# An antibody Fv against a DUF503 domain protein

The binder covered a largely helical, charge-rich face of a DUF503 domain-containing protein from the Terrabacteria group, along with neighbouring loops and strands. All structures and binding changes described here were computational predictions, not experimental observations.

Target sequence: MVETTVRAIVGLLSVDLFISDALTLKDRRRVVKSLLDRLANRHNVAVADLGPDRANQATLAVTTVANEESHVHRVLDAALRLIKSEPRAVCESSSIEII

Starting Fv: VH: QVQLKESGPGLVAPSQSLSITCTVSGFSLSDNEVNWVRQPPEKGLEWLGMIRSFGTTFYNSALKSRLSITKDNSKSQVFLKMNSLQTDDTARYYCAMFLYLEDTDYWGQGTLVTVSA VL: NIMMTQSPSSLAVSAGEKVTMSCKSSQSLLSITDGKYGLAWYQQKPGQSPKLLIYWASTRFSGVPDRFTGSGSGTDFTLTINSVQTEDLAVYYCHQYYDKETFGGGTKLEIK

Predicted starting complex, target first:
């Protein structure tokens, strides 16, 4: 049986960053805000800086919702590529979870 | 610059398994998705399946029981395995990246696989 | 899988004529969150690999001539070639990418 129902599939991308050359929390904020703004402008995602309050570290959360799982993955894969294109930061780890 | 190149056996006997390797360059598989598409001679394109950056796979439901897609990020290689080959599995097999969110796509040149007794 | 049905399966026209071909999906391709349809059109000339013409239903890929126009919504999509050229001899495939991937069966365009 095939039924058409409204589905909400939520994906969460978590990325741990090392921010090269960040000596202060102000340096950190500059890089992280730039990344979060670009993510939200380029893709239909919600974004957050999860901390910690240390100059050279950041954990970013990126989430999206769609009615098909493969589309959620497509969006979050593109978000990951954008994050990895940032020259001021190195992606130390990343993960995707479907909620 | 991104390139994809398929490498396969050329000729395979019926009932055997097919193994094709897609080698990617200019891009990392840790943030790279790869699709497999085939085209029998004089026929249309048929999507087989894909593997996402984190290893999640999706398959064409009609072929799912015979397909396995895996990868080795360190070697920049994606592997297609198809079991129980028949003569109608004769086709050109492509690997491809459908990056429509980045306003582009990439295709390999394809490799011909002939299934013949 | 989302089923993609193309029509006609083939057609022949004279150079300079307008051509319209149809692609129909078994369910809506609308990404409500993106406001766009996950639908692409490919051109495959004899002996060549497929080449992207249109994505997001109506966005022309870089370098594609203006005579190629994609349109449609929901489940019904159209590729139009306003003034067919002899080099447009090809099979045209629609491709959905919202739920996994699916290609249509193709429309073969011949020039008389």
């Amino acid at each position: 049986m095939v039924e058409t129902t409204v589905r909400a599939i939520v994906g969460l991308l978590s990325v741990d960053l090392f921010i090269s050359d960040a000596l202060t929390l102000k340096d950190r904020r500059r890089v992280v805000k730039s990344l979060l703004d670009r993510l939200a402008n380029r893709h239909n995602v919600a974004v957050a800086d999860l901390g910690p309050d240390r100059a050279n570290q950041a954990t970013l959360a990126v989430t999206t919702v769609a009615n098909e799982e493969s589309h959620v993955h497509r969006v979050l894969d593109a978000a990951l590529r954008l994050i990895k294109s940032e020259p001021r930061a190195v992606c130390e780890s990343s993960s995707i979870e479907i909620i | 610059q991104v390139q994809l190149k398929e490498s396969g056996p050329g000729l395979v006997a019926p009932s055997q398994s097919l193994s094709i390797t897609c080698t990617v360059s200019g891009f990392s598989l840790s943030d790279n998705e790869v699709n497999w598409v085939r085209q029998p001679p004089e026929k249309g394109l048929e999507w087989l399946g894909m593997i996402r950056s984190f290893g999640t796979t999706f398959y064409n439901s009609a072929l799912k029981s015979r397909l396995s897609i895996t990868k080795d990020n360190s070697k920049s290689q994606v592997f297609l395995k198809m079991n129980s080959l028949q003569t109608d599995d004769t086709a050109r097999y492509y690997c491809a990246m459908f990056l429509y969110l980045e306003d582009t796509d990439y295709w390999g040149q394809g490799t011909l696989v002939t299934v013949s007794a | 899988n989302i089923m993609m049905t193309q029509s006609p399966s083939s057609l022949a026209v004279s150079a300079g004529e307008k051509v319209t071909m149809s692609c129909k999906s078994s369910q809506s391709l609308l990404s409500i969150t993106d406001g766009k349809y996950g639908l692409a059109w490919y051109q495959q000339k004899p002996g060549q690999s497929p080449k992207l013409l249109i994505y997001w239903a109506s966005t022309r890929f870089s370098g594609v001539p203006d005579r190629f126009t994609g349109s449609g919504s929901g489940t019904d999509f159209t590729l139009t070639i306003n003034s067919v050229q002899t080099e447009d001899l090809a099979v045209y495939y629609c491709h959905q990418y919202y739920d996994k991937e699916t290609f249509g069966g193709g429309t073969k365009l011949e020039i008389k």

Numbering is sequential along each chain, not by an antibody scheme. Binder residues are marked heavy or light, and all others belong to the target. Each mutant was made from, and compared with, the best design so far, called the reference.

## Heavy loops and CDR-L3 along the helix

The first mutant combined heavy Phe58→Ile and heavy Phe98→Leu. The former ring had rested against Glu69, Ser70 and His73, while the latter residue made a backbone hydrogen bond to Arg74. The mutant ranked far lower than the starting design. It could not be placed reliably on the target, and neither mutation could be blamed alone.

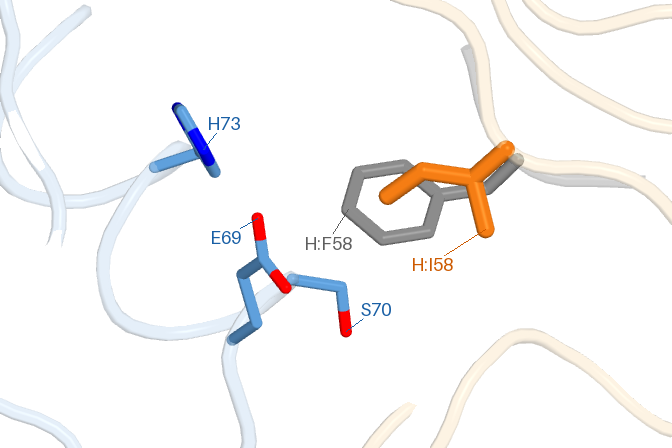
Heavy Phe58→Ile beside Glu69, Ser70 and His73, with the old side chain gray, the new one orange and target residues blue. These views use one predicted model apiece and draw its polar contacts as dashes; only those that persist from model to model count as bonds in the text.

Heavy Glu102→Leu came with light Lys100→Leu. The glutamate had formed a salt bridge with Arg81, and the lysine a backbone hydrogen bond to Ser70. Together they were predicted to weaken binding greatly. No dependable complex emerged, and either lost charge may have mattered.

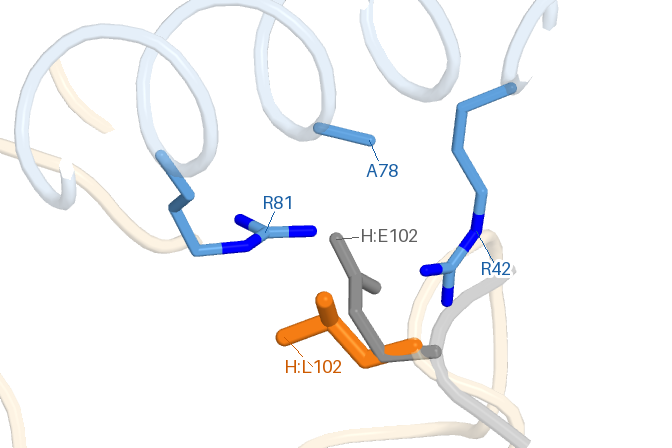
Heavy Glu102→Leu, laid onto the reference pose, near Arg42, Ala78 and Arg81.

Heavy Ser30→Asn was paired with heavy Asp31→Lys. The serine had hydrogen-bonded to Lys84, and the aspartate lay against Leu80, Arg81 and Lys84. This mutant scored far below the reference. Its placement was uncertain, though a lysine facing Arg81 and Lys84 could plausibly have been repelled.

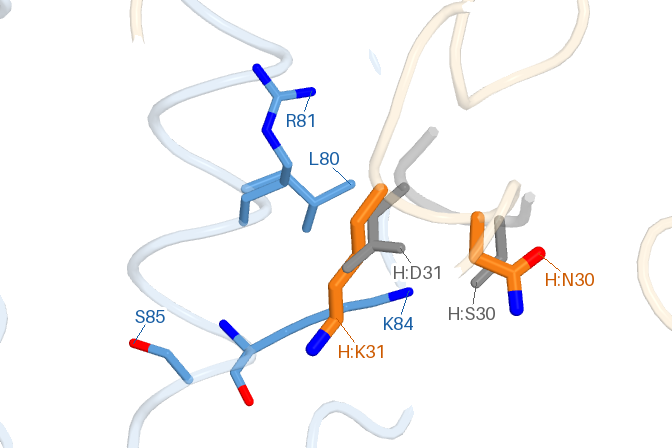
Heavy Asp31→Lys and Ser30→Asn, laid onto the reference pose, near Leu80, Arg81 and Lys84.

Light Lys100→Gly, on its own, changed the residue whose backbone bonded to Ser70. It was predicted to be very harmful. No clear binding mode remained. Since glycine can make the same backbone bond, the lysine probably contributed through charge or loop shape.

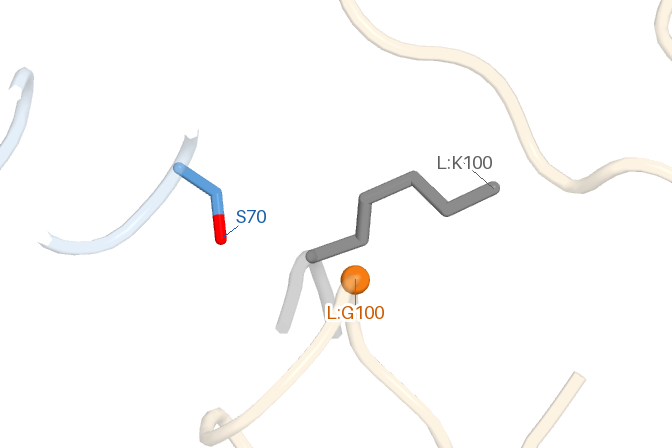
Light Lys100→Gly next to Ser70.

Light Glu101→Tyr replaced a salt-bridge partner of Arg74. The mutant ranked far lower, with no trustworthy pose. A bulky neutral ring was presumably a poor substitute for a carboxylate beside that arginine.

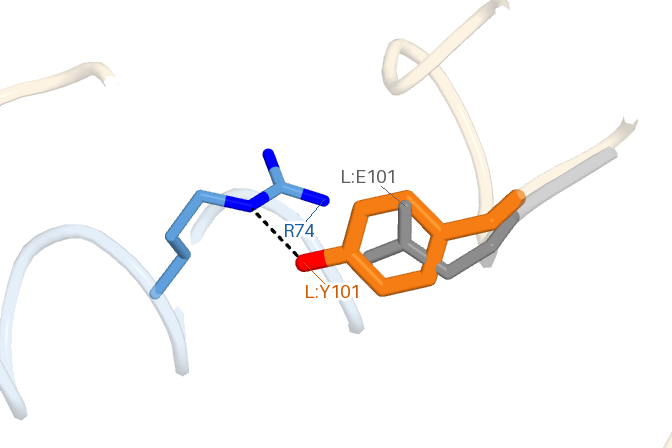
Light Glu101→Tyr next to Arg74.

## Around Arg74, Asp77 and Arg81

Heavy Arg52→Phe altered a residue that formed a salt bridge with Asp77, bonded to the Ser70 backbone and lay against His73 and the like-charged Arg74. It was predicted to boost binding greatly, and the mutant became the reference. The ring contacted the same residues. Heavy Asp31 gained a salt bridge with Lys84, heavy Ser53 a backbone bond to Asp77 and heavy Leu99 contact with Arg81, although CDR-H3 lost backbone bonds to Arg42 and Arg74. Snug nonpolar packing and relief from repulsion probably outweighed the lost salt bridge.

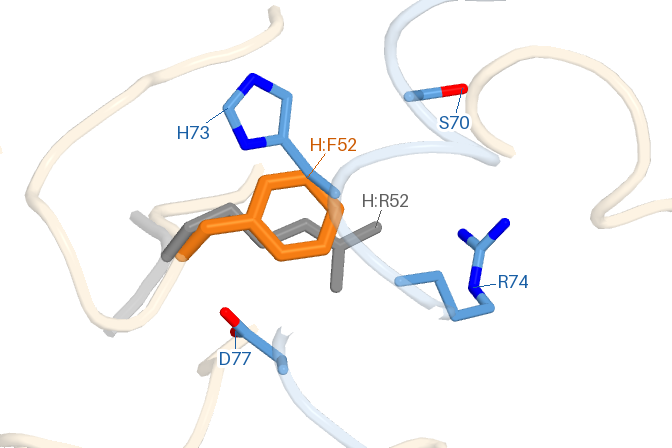
Heavy Arg52→Phe among Ser70, His73, Arg74 and Asp77.

Heavy Leu99→Asp put an acid where leucine had leaned on Arg81. It scored below the reference. The aspartate formed a salt bridge with Arg81, but heavy Glu33 switched from that arginine to Arg74. The rearranged pairing may not have repaid the lost packing and the cost of stripping water from another charge.

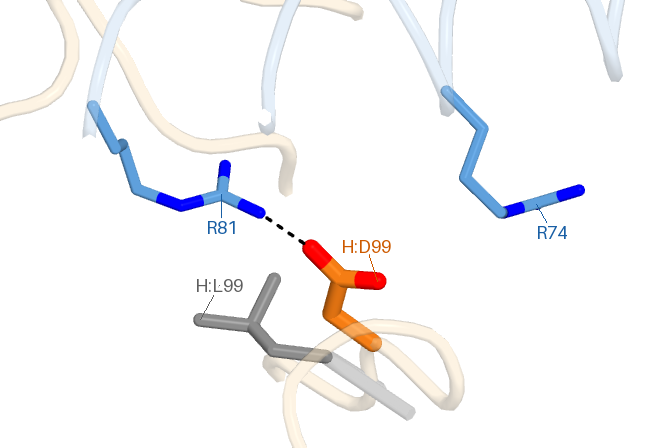
Heavy Leu99→Asp with Arg74 and Arg81.

Heavy Ser30→Asp and heavy Phe58→Asp changed, respectively, a hydrogen-bond partner of Lys84 and the ring over Glu69, Ser70 and His73. The pair was predicted to diminish binding sharply. No reliable pose was found. Trading a ring for an acid near Glu69 was a plausible cause, but was not tested alone.

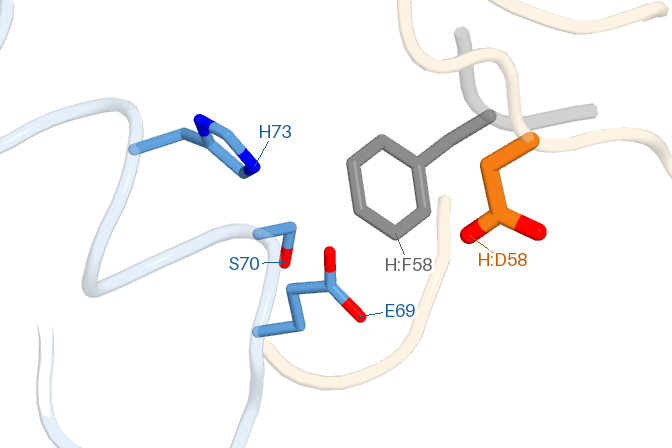
Heavy Phe58→Asp beside Glu69, Ser70 and His73.

Heavy Phe52→Ser was combined with light Tyr97→Arg. The phenylalanine had covered Ser70, His73, Arg74 and Asp77, and the tyrosine made a backbone bond to Arg74. The mutant ranked far lower and had no well-defined position. Lost packing, a new positive charge near Arg74, or both could have been responsible.

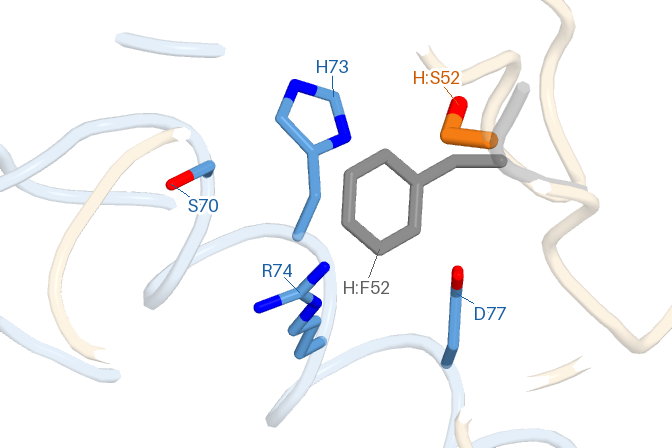
Heavy Phe52→Ser among Ser70, His73, Arg74 and Asp77.

Heavy Leu101→Asp replaced a side chain touching Arg74, Val75 and Ala78. It was predicted to be harmless but brought no gain, and was not kept. The aspartate found no lasting partner, and heavy Glu33 lost its salt bridge with Arg81. The leucine's packing apparently contributed little.

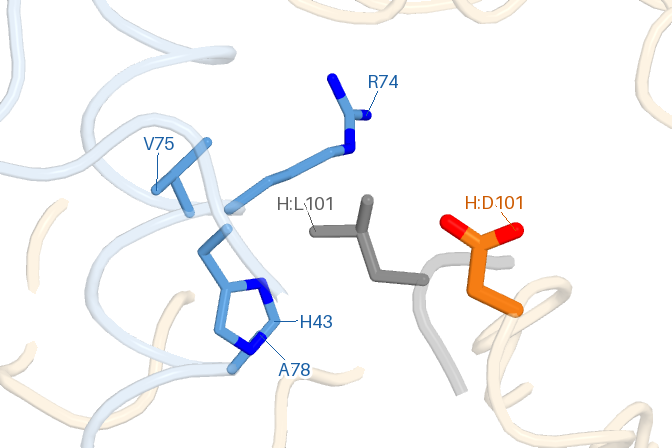
Heavy Leu101→Asp near His43, Arg74, Val75 and Ala78.

## The flanking strands and loops

Heavy Phe54→Leu came with heavy Phe98→Met. The first ring had contacted Leu13, Leu80 and the strand from Ser94 to Ile96, while the second had no consistent target contact. The mutant scored above the reference, and both mutations were carried forward. The leucine stayed against Leu80, Ser95 and Ile96, and the methionine still had no regular partner. Heavy Leu101 reached His43, and light Tyr98 reached His71. The gain could have reflected a better fit at the strand or an adjustment within the antibody.

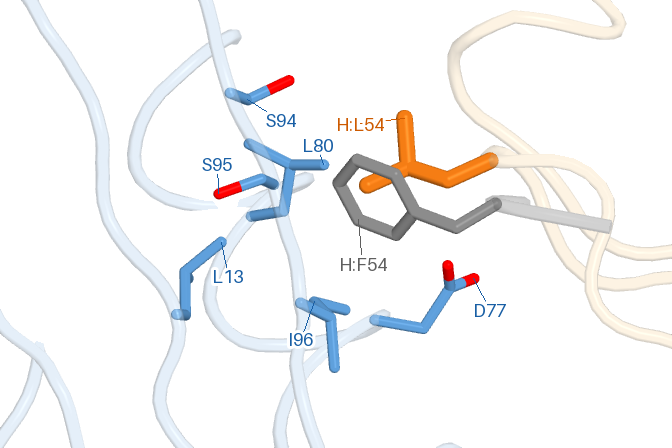
Heavy Phe54→Leu near Leu13, Leu80, Ser94, Ser95 and Ile96.

Heavy Ser30→Gly removed the side chain of a residue that now bonded to Lys84 through its backbone. It ranked about level with the reference, which was retained. Glycine kept that bond, suggesting that the hydroxyl was dispensable.

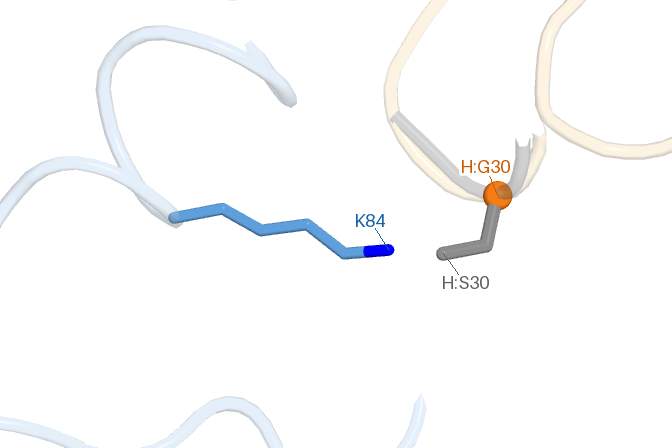
Heavy Ser30→Gly next to Lys84.

Heavy Phe58→Leu was paired with light Thr33→Val. The ring had covered Glu69, Ser70 and His73, and the threonine had hydrogen-bonded to Asn44 and the Val65 backbone. The combination was predicted to be very harmful. Leucine reached only Ser70, while valine touched Asn44 and Ala66 without those bonds. Either the smaller packing surface or the missing hydroxyl could have explained the drop.

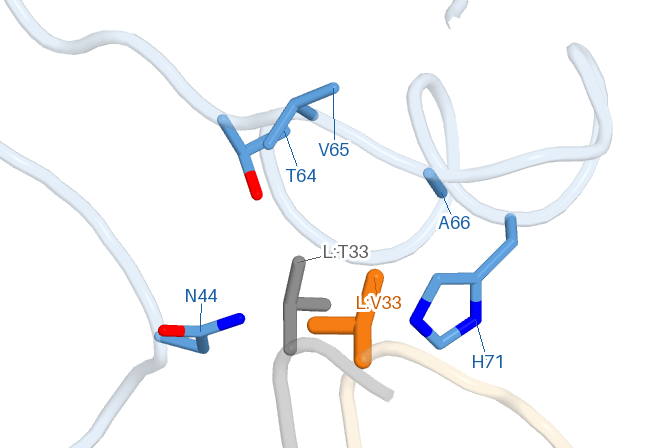
Light Thr33→Val near Asn44, Val65, Ala66 and His71.

Heavy Leu54→Arg accompanied light Tyr98→Val. The leucine had sat against Leu80, Ser95 and Ile96, and the tyrosine had bonded to Asn67 and contacted Glu68 and His71. Predicted binding was about unchanged, and neither mutation was kept. Arginine bonded to Ser94 and touched Ile96 but approached the like-charged Lys84, while valine only grazed the target. Gains and losses may have cancelled.

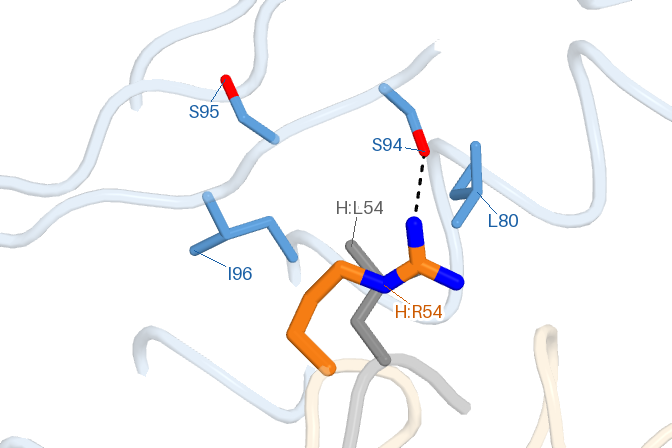
Heavy Leu54→Arg near Leu80, Ser94, Ser95 and Ile96.

## Around Asn67 and along the helix

Light Tyr98→Phe took the hydroxyl from the residue that bonded to Asn67 and touched Glu68 and His71. It was predicted to strengthen binding, and this mutant became the reference. The ring stayed against Asn67 and Glu68. Light Ile32 gained contacts with Ala8 and Ala66 and a backbone bond to Asn67, while light Ser31 lost its bond to His71. Removing the hydroxyl may have let CDR-L1 settle more favorably.

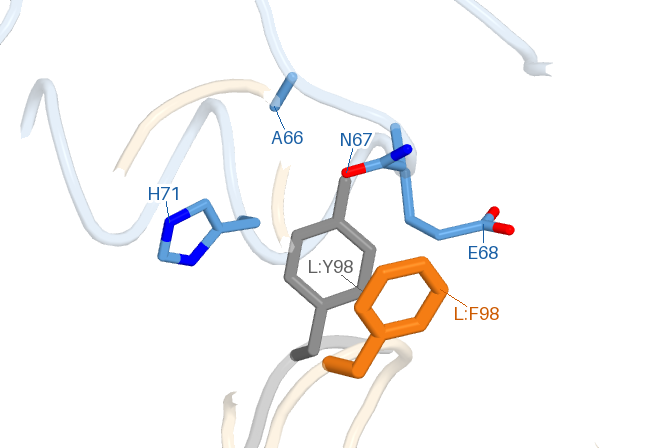
Light Tyr98→Phe near Ala66, Asn67, Glu68 and His71.

Light Ser31→Tyr enlarged a residue that only brushed Asn67 and His71. The mutant scored far below the reference. Tyrosine lay against His71 and bonded to Arg74, but light Ile32 lost its recently gained contacts. The bulky ring probably displaced the loop, costing more than the new bonds returned.

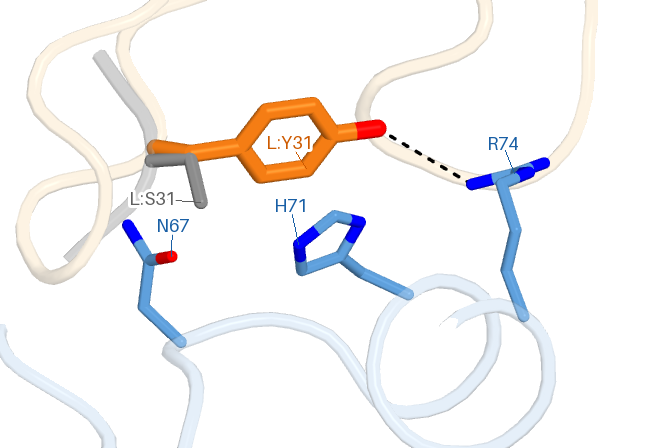
Light Ser31→Tyr near Asn67, His71 and Arg74.

Heavy Ser30→Asn was combined with heavy Phe52→Tyr. The serine's backbone had bonded to Lys84, and the ring had rested on His73, Arg74 and Asp77. The mutant ranked far lower. Those contacts persisted, and tyrosine added bonds to the Ser70 and Arg74 backbones, so the local contacts did not explain the result. Burying a hydroxyl may have been costly, but the asparagine could not be excluded.

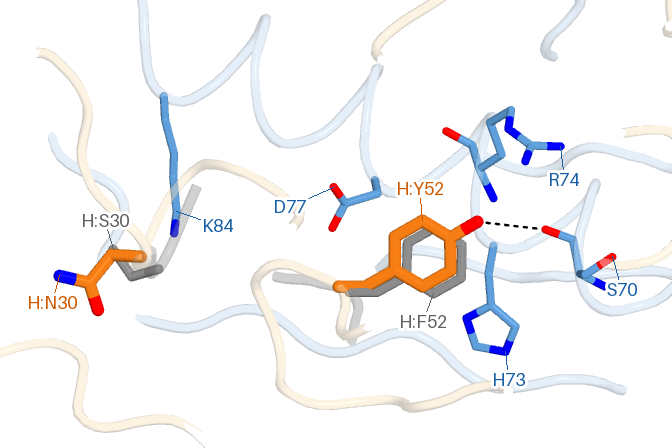
Heavy Phe52→Tyr and Ser30→Asn with Ser70, His73, Arg74, Asp77 and Lys84.

## The whole interface

The best design carried heavy Arg52→Phe, heavy Phe54→Leu, heavy Phe98→Met and light Tyr98→Phe. It ranked far higher than the start, and its interface was modelled with confidence.

Final Fv: VH: QVQLKESGPGLVAPSQSLSITCTVSGFSLSDNEVNWVRQPPEKGLEWLGMIFSLGTTFYNSALKSRLSITKDNSKSQVFLKMNSLQTDDTARYYCAMMLYLEDTDYWGQGTLVTVSA VL: NIMMTQSPSSLAVSAGEKVTMSCKSSQSLLSITDGKYGLAWYQQKPGQSPKLLIYWASTRFSGVPDRFTGSGSGTDFTLTINSVQTEDLAVYYCHQYFDKETFGGGTKLEIK

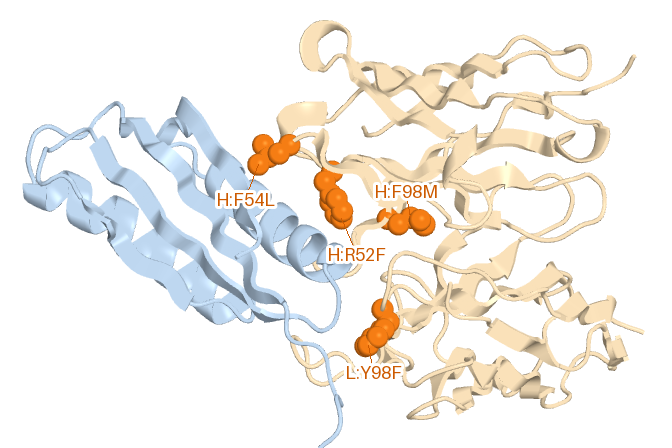
The final complex, with the target pale blue, the binder pale orange and side chains that differ from the start as orange spheres.

The predictions favored nonpolar rings along the helix from Glu69 to Asp77. Phenylalanine at heavy 52 gave the clearest gain, and every mutant lacking heavy Phe58 ranked far lower, though each carried another mutation. They also favored acids facing the target's basic residues: light Glu101 at Arg74 and, on evidence from paired mutations only, heavy Glu102 at Arg81 and heavy Asp31 at Lys84.

On the flanks, the favored arrangement had leucine at heavy 54 together with methionine at heavy 98, phenylalanine at light 98, lysine at light 100, a small residue at light 31 and possibly a hydroxyl at light 33. Heavy 30 tolerated glycine, and heavy 101 tolerated aspartate.

The predictions argued against positive charge near Arg74, an acid at heavy 99 and a bulky ring at light 31. They did not reliably reward a new hydrogen bond or salt bridge, particularly when it came at the expense of existing packing.